# Designing a minibinder against a DUF488 family protein

The target is a DUF488 family protein from Actinomycetes.

Target sequence: MDLRRKRAYDTADPSDGFRVLVDRLWPRGVSKERAAIDLWAKDTAPTPELRHDWHAAPDSEWGVYADRYRAQLAGESGPALRELTDALRQHPIVTLVYAAHDPEHNHAVVLEEALRALL

Starting binder sequence: SDDGMEEVLEEIEEGWPLRFVEGAPRAAMMEFIRRARREFRRRGIPLRKMAEYLLDYLAEKAQEAWMKGEDEIIVDMPEFLRFVERKEAAQ

The two are predicted to dock like this:
Amino acid sequence: MDLRRKRAYDTADPSDGFRVLVDRLWPRGVSKERAAIDLWAKDTAPTPELRHDWHAAPDSEWGVYADRYRAQLAGESGPALRELTDALRQHPIVTLVYAAHDPEHNHAVVLEEALRALL
Amino acid sequence: SDDGMEEVLEEIEEGWPLRFVEGAPRAAMMEFIRRARREFRRRGIPLRKMAEYLLDYLAEKAQEAWMKGEDEIIVDMPEFLRFVERKEAAQ
């Protein structure tokens, strides 16, 4: 399986394969047609509380919040993560779609890590 | 506001137009928030949980609308309160 990340604001392309939205909320200003989402995995995204805290935090603390998100994925979002993993197995190319501005410091990086460990 | 309800509604509305069962759009939003505060007080649920529950409720409604190919969310106070009750019971 080829697992990738792409911002929701970048153009969708057929080469993206199966497109999975991994945010809890729909990306602002992106039409359903432009987003071309095949699966919306909202329950694997950071909880509302974690989302709020992480967004307010300085980038220098990224690791602290990434660890909290790993704990969420191992705990309360474990069932949602397993369900997502099962849905992805039949797709040779998967693109995780996220809205965050920073391509290296965002929750989709952590989710990708968790998915790679299970796939 | 201090409880964050209006901010949640505005954020969701940018991706999913909201339709309230009652009243003009803006007046219906403010009435929804006022009724939610009253209901939370009556049930003894901390008001600080209002925005969190509303975000979860609307995210679920948006996902349902997406699955059905619908372009808007209908916001319904009885349905929201049942959602809140289920979340409280699961704690």

All structures and binding effects described here are computed predictions, and none has been measured in a laboratory.

## Step 1: Leu55Met/Glu60Asn/Asp71Glu

On binder helix 3, Leu55 rests against target Arg24, Leu25 and Pro48, while Glu60 grazes target Lys42. Asp71, in a binder loop, has no lasting partner.

My guess from the modelling is that these mutations strengthen binding, and the variant becomes the running best. Met55 keeps leucine's contacts and also reaches target Arg51, Asn60 hydrogen-bonds to Lys42, and Glu71 brushes target Lys32. Methionine's reach and the new hydrogen bond may both help, but their effects cannot be separated.

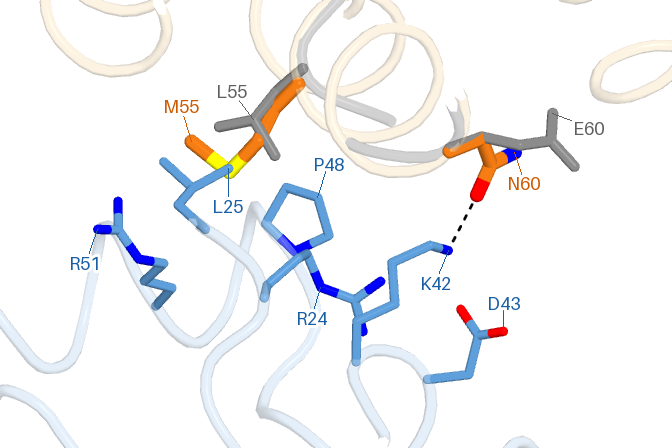
Leu55Met and Glu60Asn, with old side chains gray, new ones orange, and target residues including Arg24, Lys42 and Arg51 blue. Only one of the repeated predictions is pictured each time, with dashes for its possible hydrogen bonds; the description keeps to bonds found in a majority of the models.

## Step 2: Glu11Gln/Gly15Val/Trp16Val

On binder helix 1, Glu11 touches target Leu25 and forms salt bridges with Arg28 and Arg51. Binder Gly15 skims target Trp26 and Lys32, and the adjoining loop residue Trp16 leans on both.

Under these mutations, predicted binding is far worse. Gln11 retains only Leu25, Val15 hardly reaches Trp26, and Val16 loses steady contact. Removing both a negative charge and a broad aromatic ring probably loosens this edge of the interface.

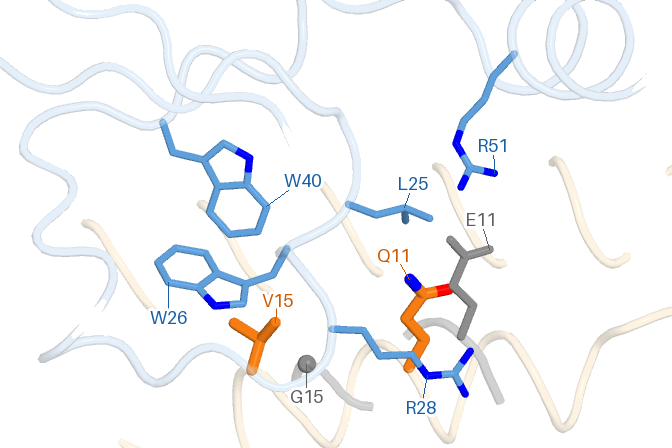
Glu11Gln and Gly15Val with target Leu25, Trp26, Arg28, Trp40 and Arg51.

## Step 3: Glu11Trp/Glu71Asp

Binder Glu11, paired with target Arg28 and Arg51, becomes a large aromatic residue. Glu71, at the fringe of target Lys32, is shortened.

The variant's affinity is estimated to be lower than that of the running best. Trp11 touches only target Leu25, which binder Ile12 lets go. New salt bridges join binder Asp71, Glu7 and Glu10 to target Lys32, Arg51 and Arg28, respectively, but apparently do not make up the loss.

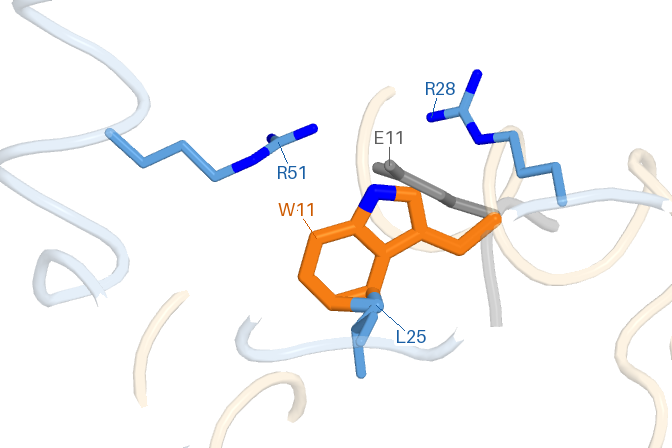
Glu11Trp with target Leu25, Arg28 and Arg51.

## Step 4: Glu14Asp/Ala59Met/Asn60His

Glu14, on binder helix 1, pairs with target Arg28 and shares a backbone hydrogen bond with Gly29. On helix 3, Ala59 sits against target Arg24 and Lys42, and Asn60 hydrogen-bonds to that lysine.

I expect this combination to weaken binding greatly. No reliable bound arrangement emerges, so new contacts cannot be read. Methionine may crowd a space suited to alanine, though either other mutation could contribute.

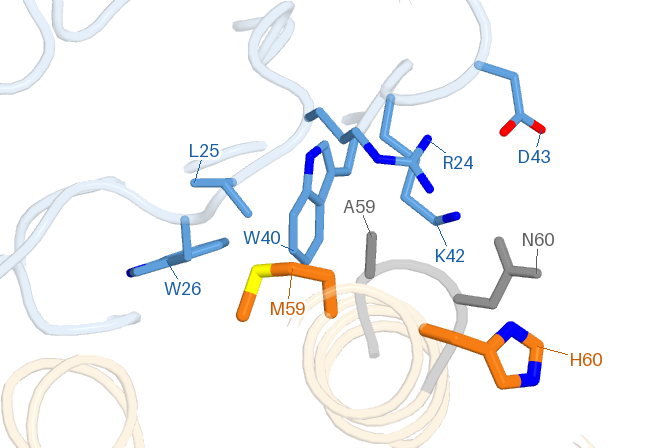
Ala59Met and Asn60His with target residues including Arg24, Trp40 and Lys42.

## Step 5: Glu14Leu/Asp56Asn

Two binder acids become neutral: Glu14, which forms a salt bridge with target Arg28, and helix 3's Asp56, which forms one with target Arg24 and touches Pro48.

With Glu14Leu/Asp56Asn, modelled binding is worse. Leu14 still lies against Arg28, while Asn56 hydrogen-bonds to Arg24 and keeps Pro48. The neighbours survive but the salt bridges do not, suggesting that charge matters beyond simple contact.

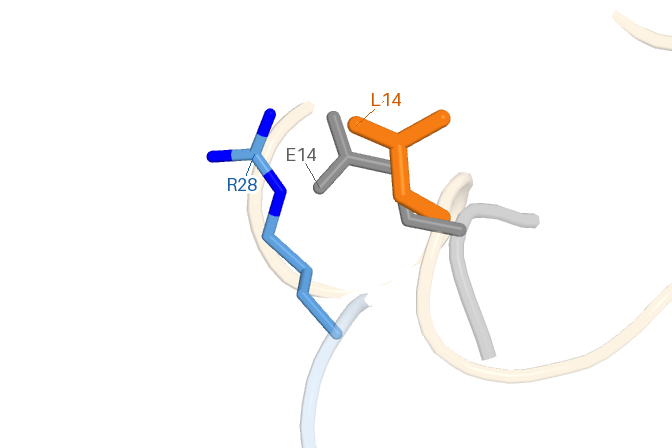
Glu14Leu beside target Arg28.

## Step 6: Glu11Ile/Glu52Tyr/Gln63Val

Binder Glu11 bridges target Arg28 and Arg51. On helix 3, Glu52 meets target Pro48 and the like-charged Glu49, while Gln63 lies along target Trp40 and Lys42 and hydrogen-bonds to the Trp40 backbone.

Estimated affinity falls far below that of the running best. Ile11 keeps only target Leu25, Tyr52 has the same neighbours as before, and Val63 loses the hydrogen bond. The missing polar interactions are a plausible cause, but a joint result cannot rank the individual mutations.

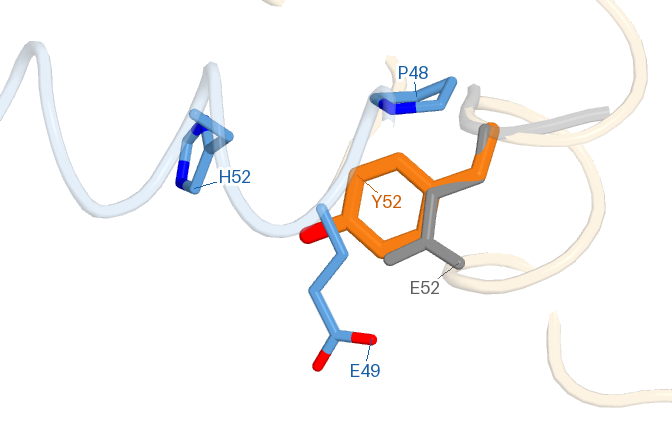
Glu52Tyr with target Pro48, Glu49 and His52.

## Step 7: Met55Ala/Ala59Glu/Asn60Leu

All three positions lie on binder helix 3. Met55 contacts target Arg24, Leu25, Pro48 and Arg51, Ala59 meets target Arg24 and Lys42, and Asn60 hydrogen-bonds to the latter.

The prediction is that these mutations weaken binding severely, and the binder cannot be placed with confidence. Glutamate near two basic residues looks attractive on paper, but it may not fit. Losing methionine's bulk and asparagine's amide could also be costly.

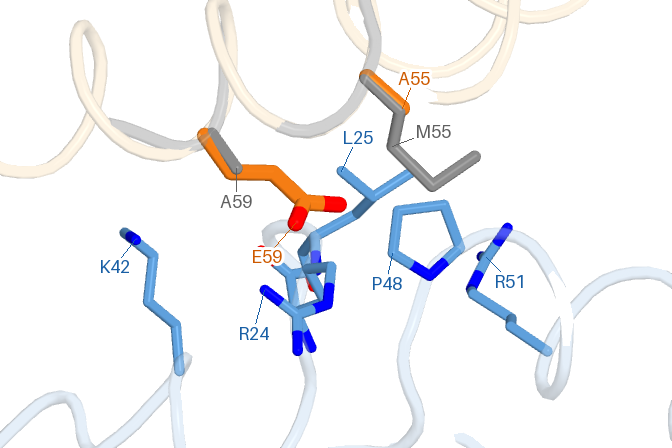
Ala59Glu and Met55Ala laid onto the earlier design's pose, with target Arg24, Leu25, Lys42, Pro48 and Arg51.

## Step 8: Glu11Leu/Glu14Arg/Asp56Ile

These three binder acids all pair with target arginines: Glu11 with Arg28 and Arg51, Glu14 with Arg28, and Asp56 with Arg24.

Under the triple mutation, computed binding is worse. Leu11 and Ile56 keep only nonpolar contacts, with target Leu25 and Pro48 respectively, and Arg14 brings a positive charge beside Arg28. Lost attraction and added repulsion probably both count.

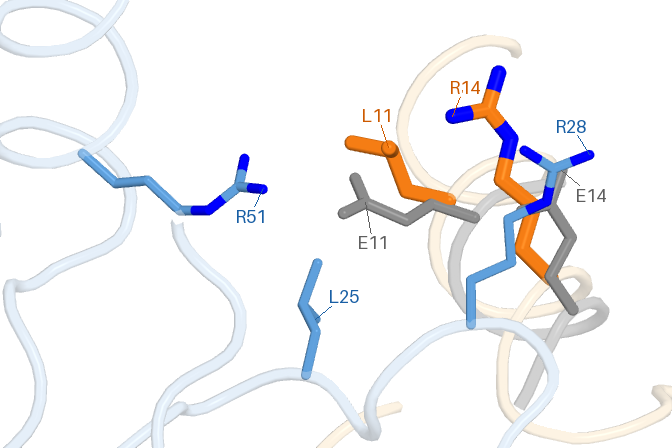
Glu14Arg and Glu11Leu with target Leu25, Arg28 and Arg51.

## Step 9: Trp16Arg/Ala59Leu

Binder Trp16 lies against target Trp26 and Lys32, and binder Ala59 against target Arg24 and Lys42.

This variant's affinity is estimated to be much lower than the running best's, and its placement on the target is uncertain. Arginine may be unwelcome beside Lys32, and leucine may be too large. Three bigger residues at position 59 have now accompanied such uncertainty, although always alongside other mutations.

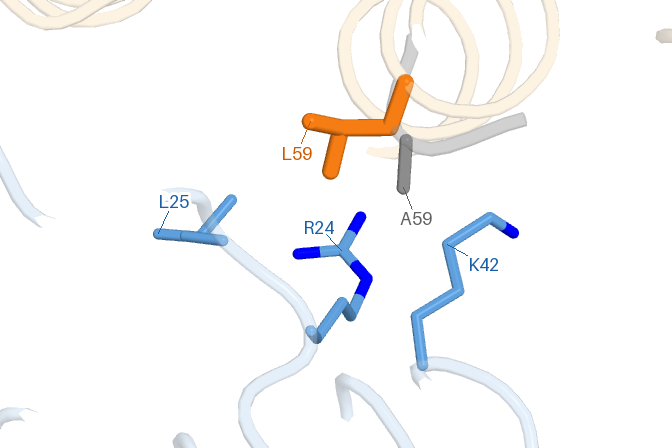
Ala59Leu with target Arg24, Leu25 and Lys42.

## Step 10: Glu52Tyr

Binder Glu52 now changes alone. It touches target Pro48 and holds its negative charge near that of target Glu49.

I expect Glu52Tyr to strengthen binding, and it joins the running best. Tyr52 keeps both neighbours and reaches target His52, to which it hydrogen-bonds. It probably helps by relieving repulsion while adding contact. The loss in step 6 therefore seems to come from the accompanying mutations.

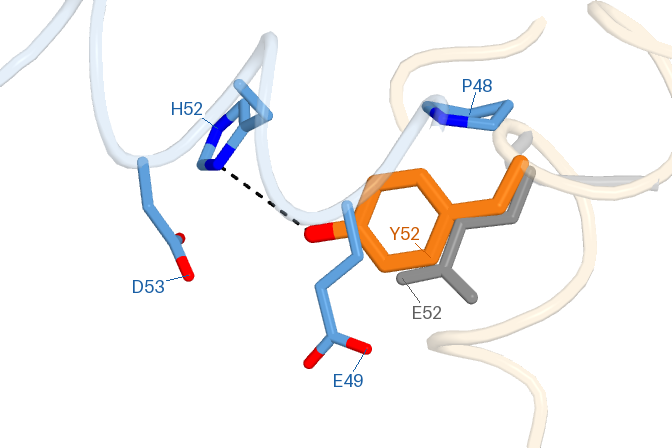
Glu52Tyr with target Pro48, Glu49, His52 and Asp53.

## Step 11: Glu11Trp/Trp66Val

Trp66, on binder helix 3, spreads across a target loop patch made of Trp26, Ile37, Asp38, Leu39 and Trp40. Binder Glu11 holds target Arg28 and Arg51.

With both replaced, predicted binding is far worse, and the binder shifts position. Val66 contacts target Trp26, Lys32 and Trp40 but misses Ile37 through Leu39. Trp11 gains a hydrogen bond to the Trp26 backbone and loses the salt bridges. Two anchors appear to weaken at once.

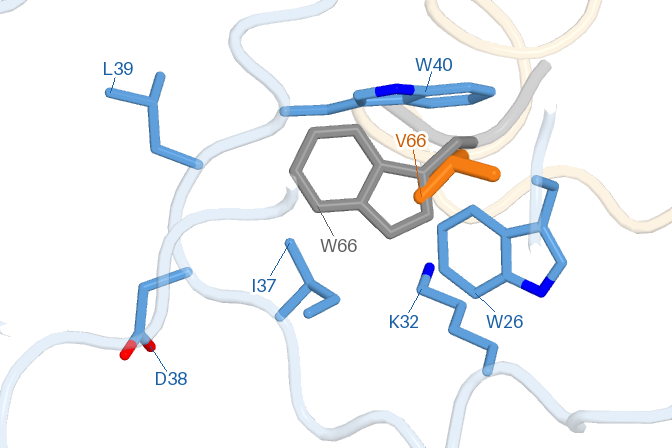
Trp66Val with target Trp26, Lys32 and Ile37 through Trp40.

## Step 12: Asp56Tyr/Trp66Ala

Binder Asp56 pairs with target Arg24, and binder Trp66 covers the patch around target Trp26 and Trp40.

Affinity is estimated to be far below that of the running best, with no dependable model of the complex. Alanine presumably leaves the patch uncovered, while tyrosine cannot supply aspartate's charge.

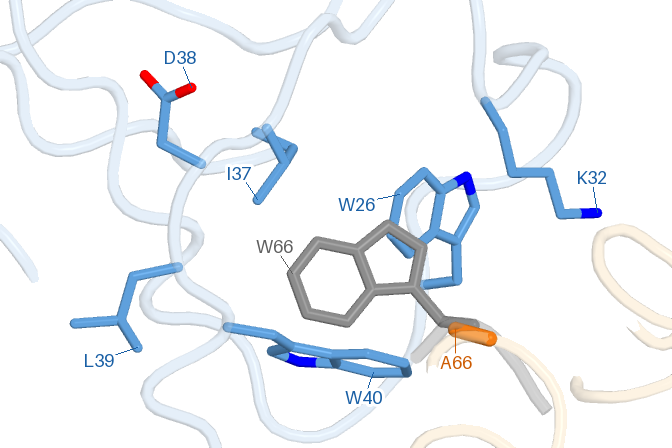
Trp66Ala laid onto the earlier design's pose, with target Trp26, Lys32 and Ile37 through Trp40.

## Step 13: Trp16Phe/Asp56Leu/Gln63Arg

In the running best, Trp16 touches target Trp26, Lys32 and Trp40. Binder Asp56 pairs with target Arg24, and Gln63 hydrogen-bonds to the target's Trp40 backbone.

My guess from the models is that this trio weakens binding. Arg63 preserves the hydrogen bond, but Phe16 no longer reaches Trp40, and Leu56 meets Arg24 without a salt bridge. Those losses may explain the decline, though contacts also rearrange elsewhere.

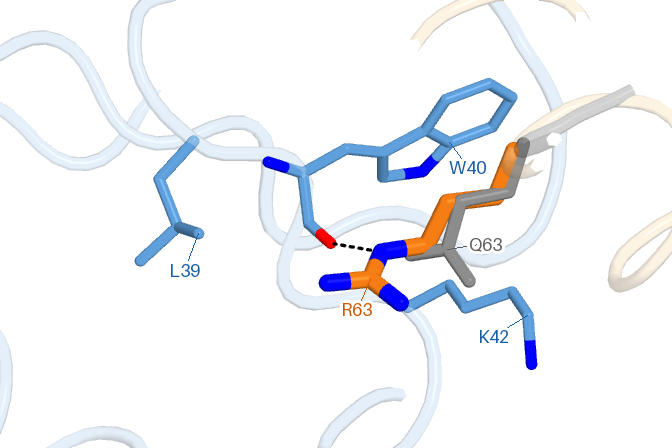
Gln63Arg with target Leu39, Trp40 and Lys42.

## Step 14: Glu11Tyr

Binder Glu11, which touches target Leu25 and bridges Arg28 and Arg51, is the only residue changed.

Under Glu11Tyr, modelled binding is far worse. Tyr11 keeps just Leu25, while binder Ile12 and Met55 lose target Leu25 and Pro48, respectively. As in step 3, binder Glu7 and Glu10 take up the arginines without rescuing the design. This single mutation suggests that the acid's exact position matters, although the ring's bulk may also disturb nearby packing.

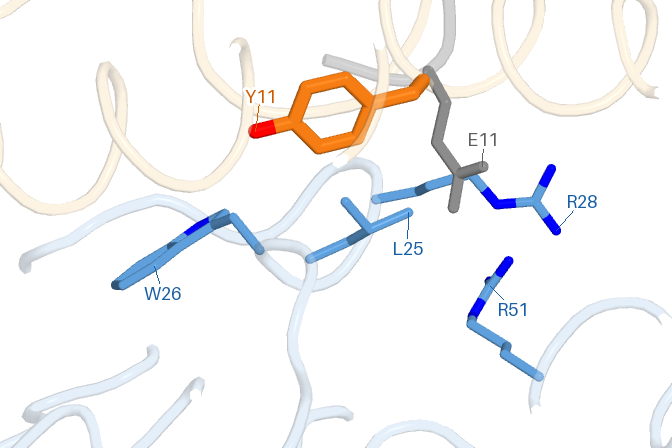
Glu11Tyr with target Leu25, Trp26, Arg28 and Arg51.

## Step 15: Glu13Ala/Pro25Gly

Neither Glu13, on binder helix 1, nor Pro25, in a binder loop, makes sustained contact with the target.

The variant's affinity is estimated to be higher than that of the running best, so both mutations are carried forward. Ala13 and Gly25 also lack steady target partners, and the contacts do not explain the gain.

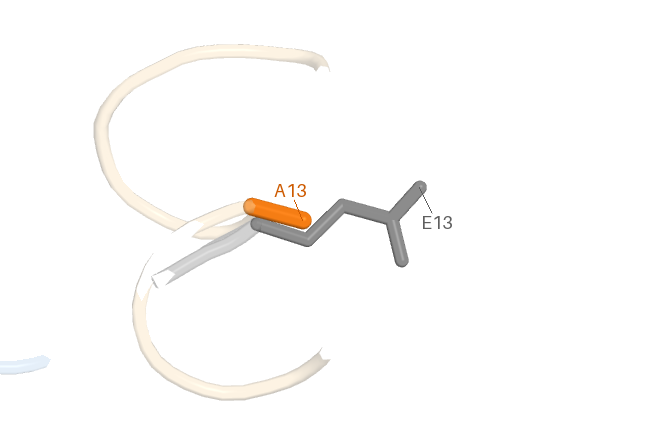
Glu13Ala, with no target residue near enough to draw.

## Step 16: Glu11Trp/Ile12Ser/Gln63Ile

Binder Glu11 now touches target Leu25 and Arg28 and forms a salt bridge with Arg51. Binder Ile12 also meets Leu25, and Gln63 hydrogen-bonds to the target's Trp40 backbone.

I expect these mutations to weaken binding sharply. Trp11 touches all of glutamate's neighbours and hydrogen-bonds to the target's Trp26 backbone, but carries no charge. Ser12 loses contact, Ile63 lacks the bond to Trp40, and binder Tyr52 loses its bond to target His52. A larger ring apparently cannot repay these losses.

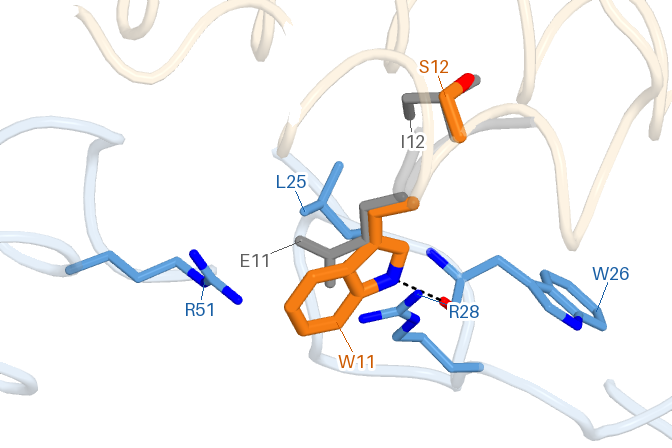
Glu11Trp and Ile12Ser with target Leu25, Trp26, Arg28 and Arg51.

## Step 17: Gly15Gln/Trp66Tyr

The backbone of binder Gly15 hydrogen-bonds to target Lys32, while binder Trp66 covers target Trp26 and Ile37 through Trp40.

With this pair, predicted binding is worse. Gln15 touches Trp26 and Lys32, trading glycine's hydrogen bond for one to the target's Val30 backbone. Tyr66 meets Trp26, Lys32 and Trp40 and bonds to the Ile37 backbone, but loses Asp38 and Leu39. The smaller ring may cover the patch less well, though Gln15 could share the blame.

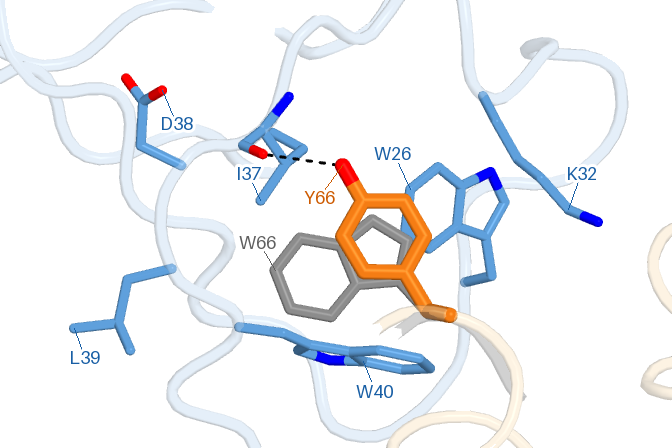
Trp66Tyr with target Trp26, Lys32 and Ile37 through Trp40.

## What this target wants from a binder

The best design overall comes from step 15 and is predicted to bind far better than the start, in a confidently modelled complex. It carries Glu13Ala/Pro25Gly/Glu52Tyr/Leu55Met/Glu60Asn/Asp71Glu.

Final binder sequence: SDDGMEEVLEEIAEGWPLRFVEGAGRAAMMEFIRRARREFRRRGIPLRKMAYYLMDYLANKAQEAWMKGEEEIIVDMPEFLRFVERKEAAQ

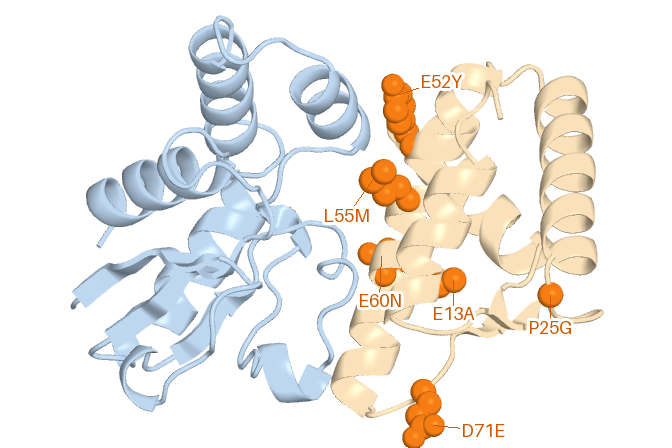
The whole final complex, with the target pale blue, the binder pale orange, and side chains that differ from the start as orange spheres.

The predictions favor binder acids facing the target's arginines: Glu11 by Arg51 and Arg28, Glu14 by Arg28, and Asp56 by Arg24. The evidence is clearest for Glu11. Beside target Glu49 and His52, they instead prefer a neutral tyrosine at binder position 52.

They also favor binder Trp16 and Trp66 around target Trp26 and Trp40, nonpolar Ile12 and Met55 against target Leu25, and a small Ala59. The binder amides Asn60 and Gln63 supply hydrogen bonds to target Lys42 and the Trp40 backbone. These preferences rest on combined mutations, so each is less certain.

The models argue against neutralizing or reversing the arginine-facing acids, shrinking either interface tryptophan, enlarging position 59, or putting a branched nonpolar residue at position 63.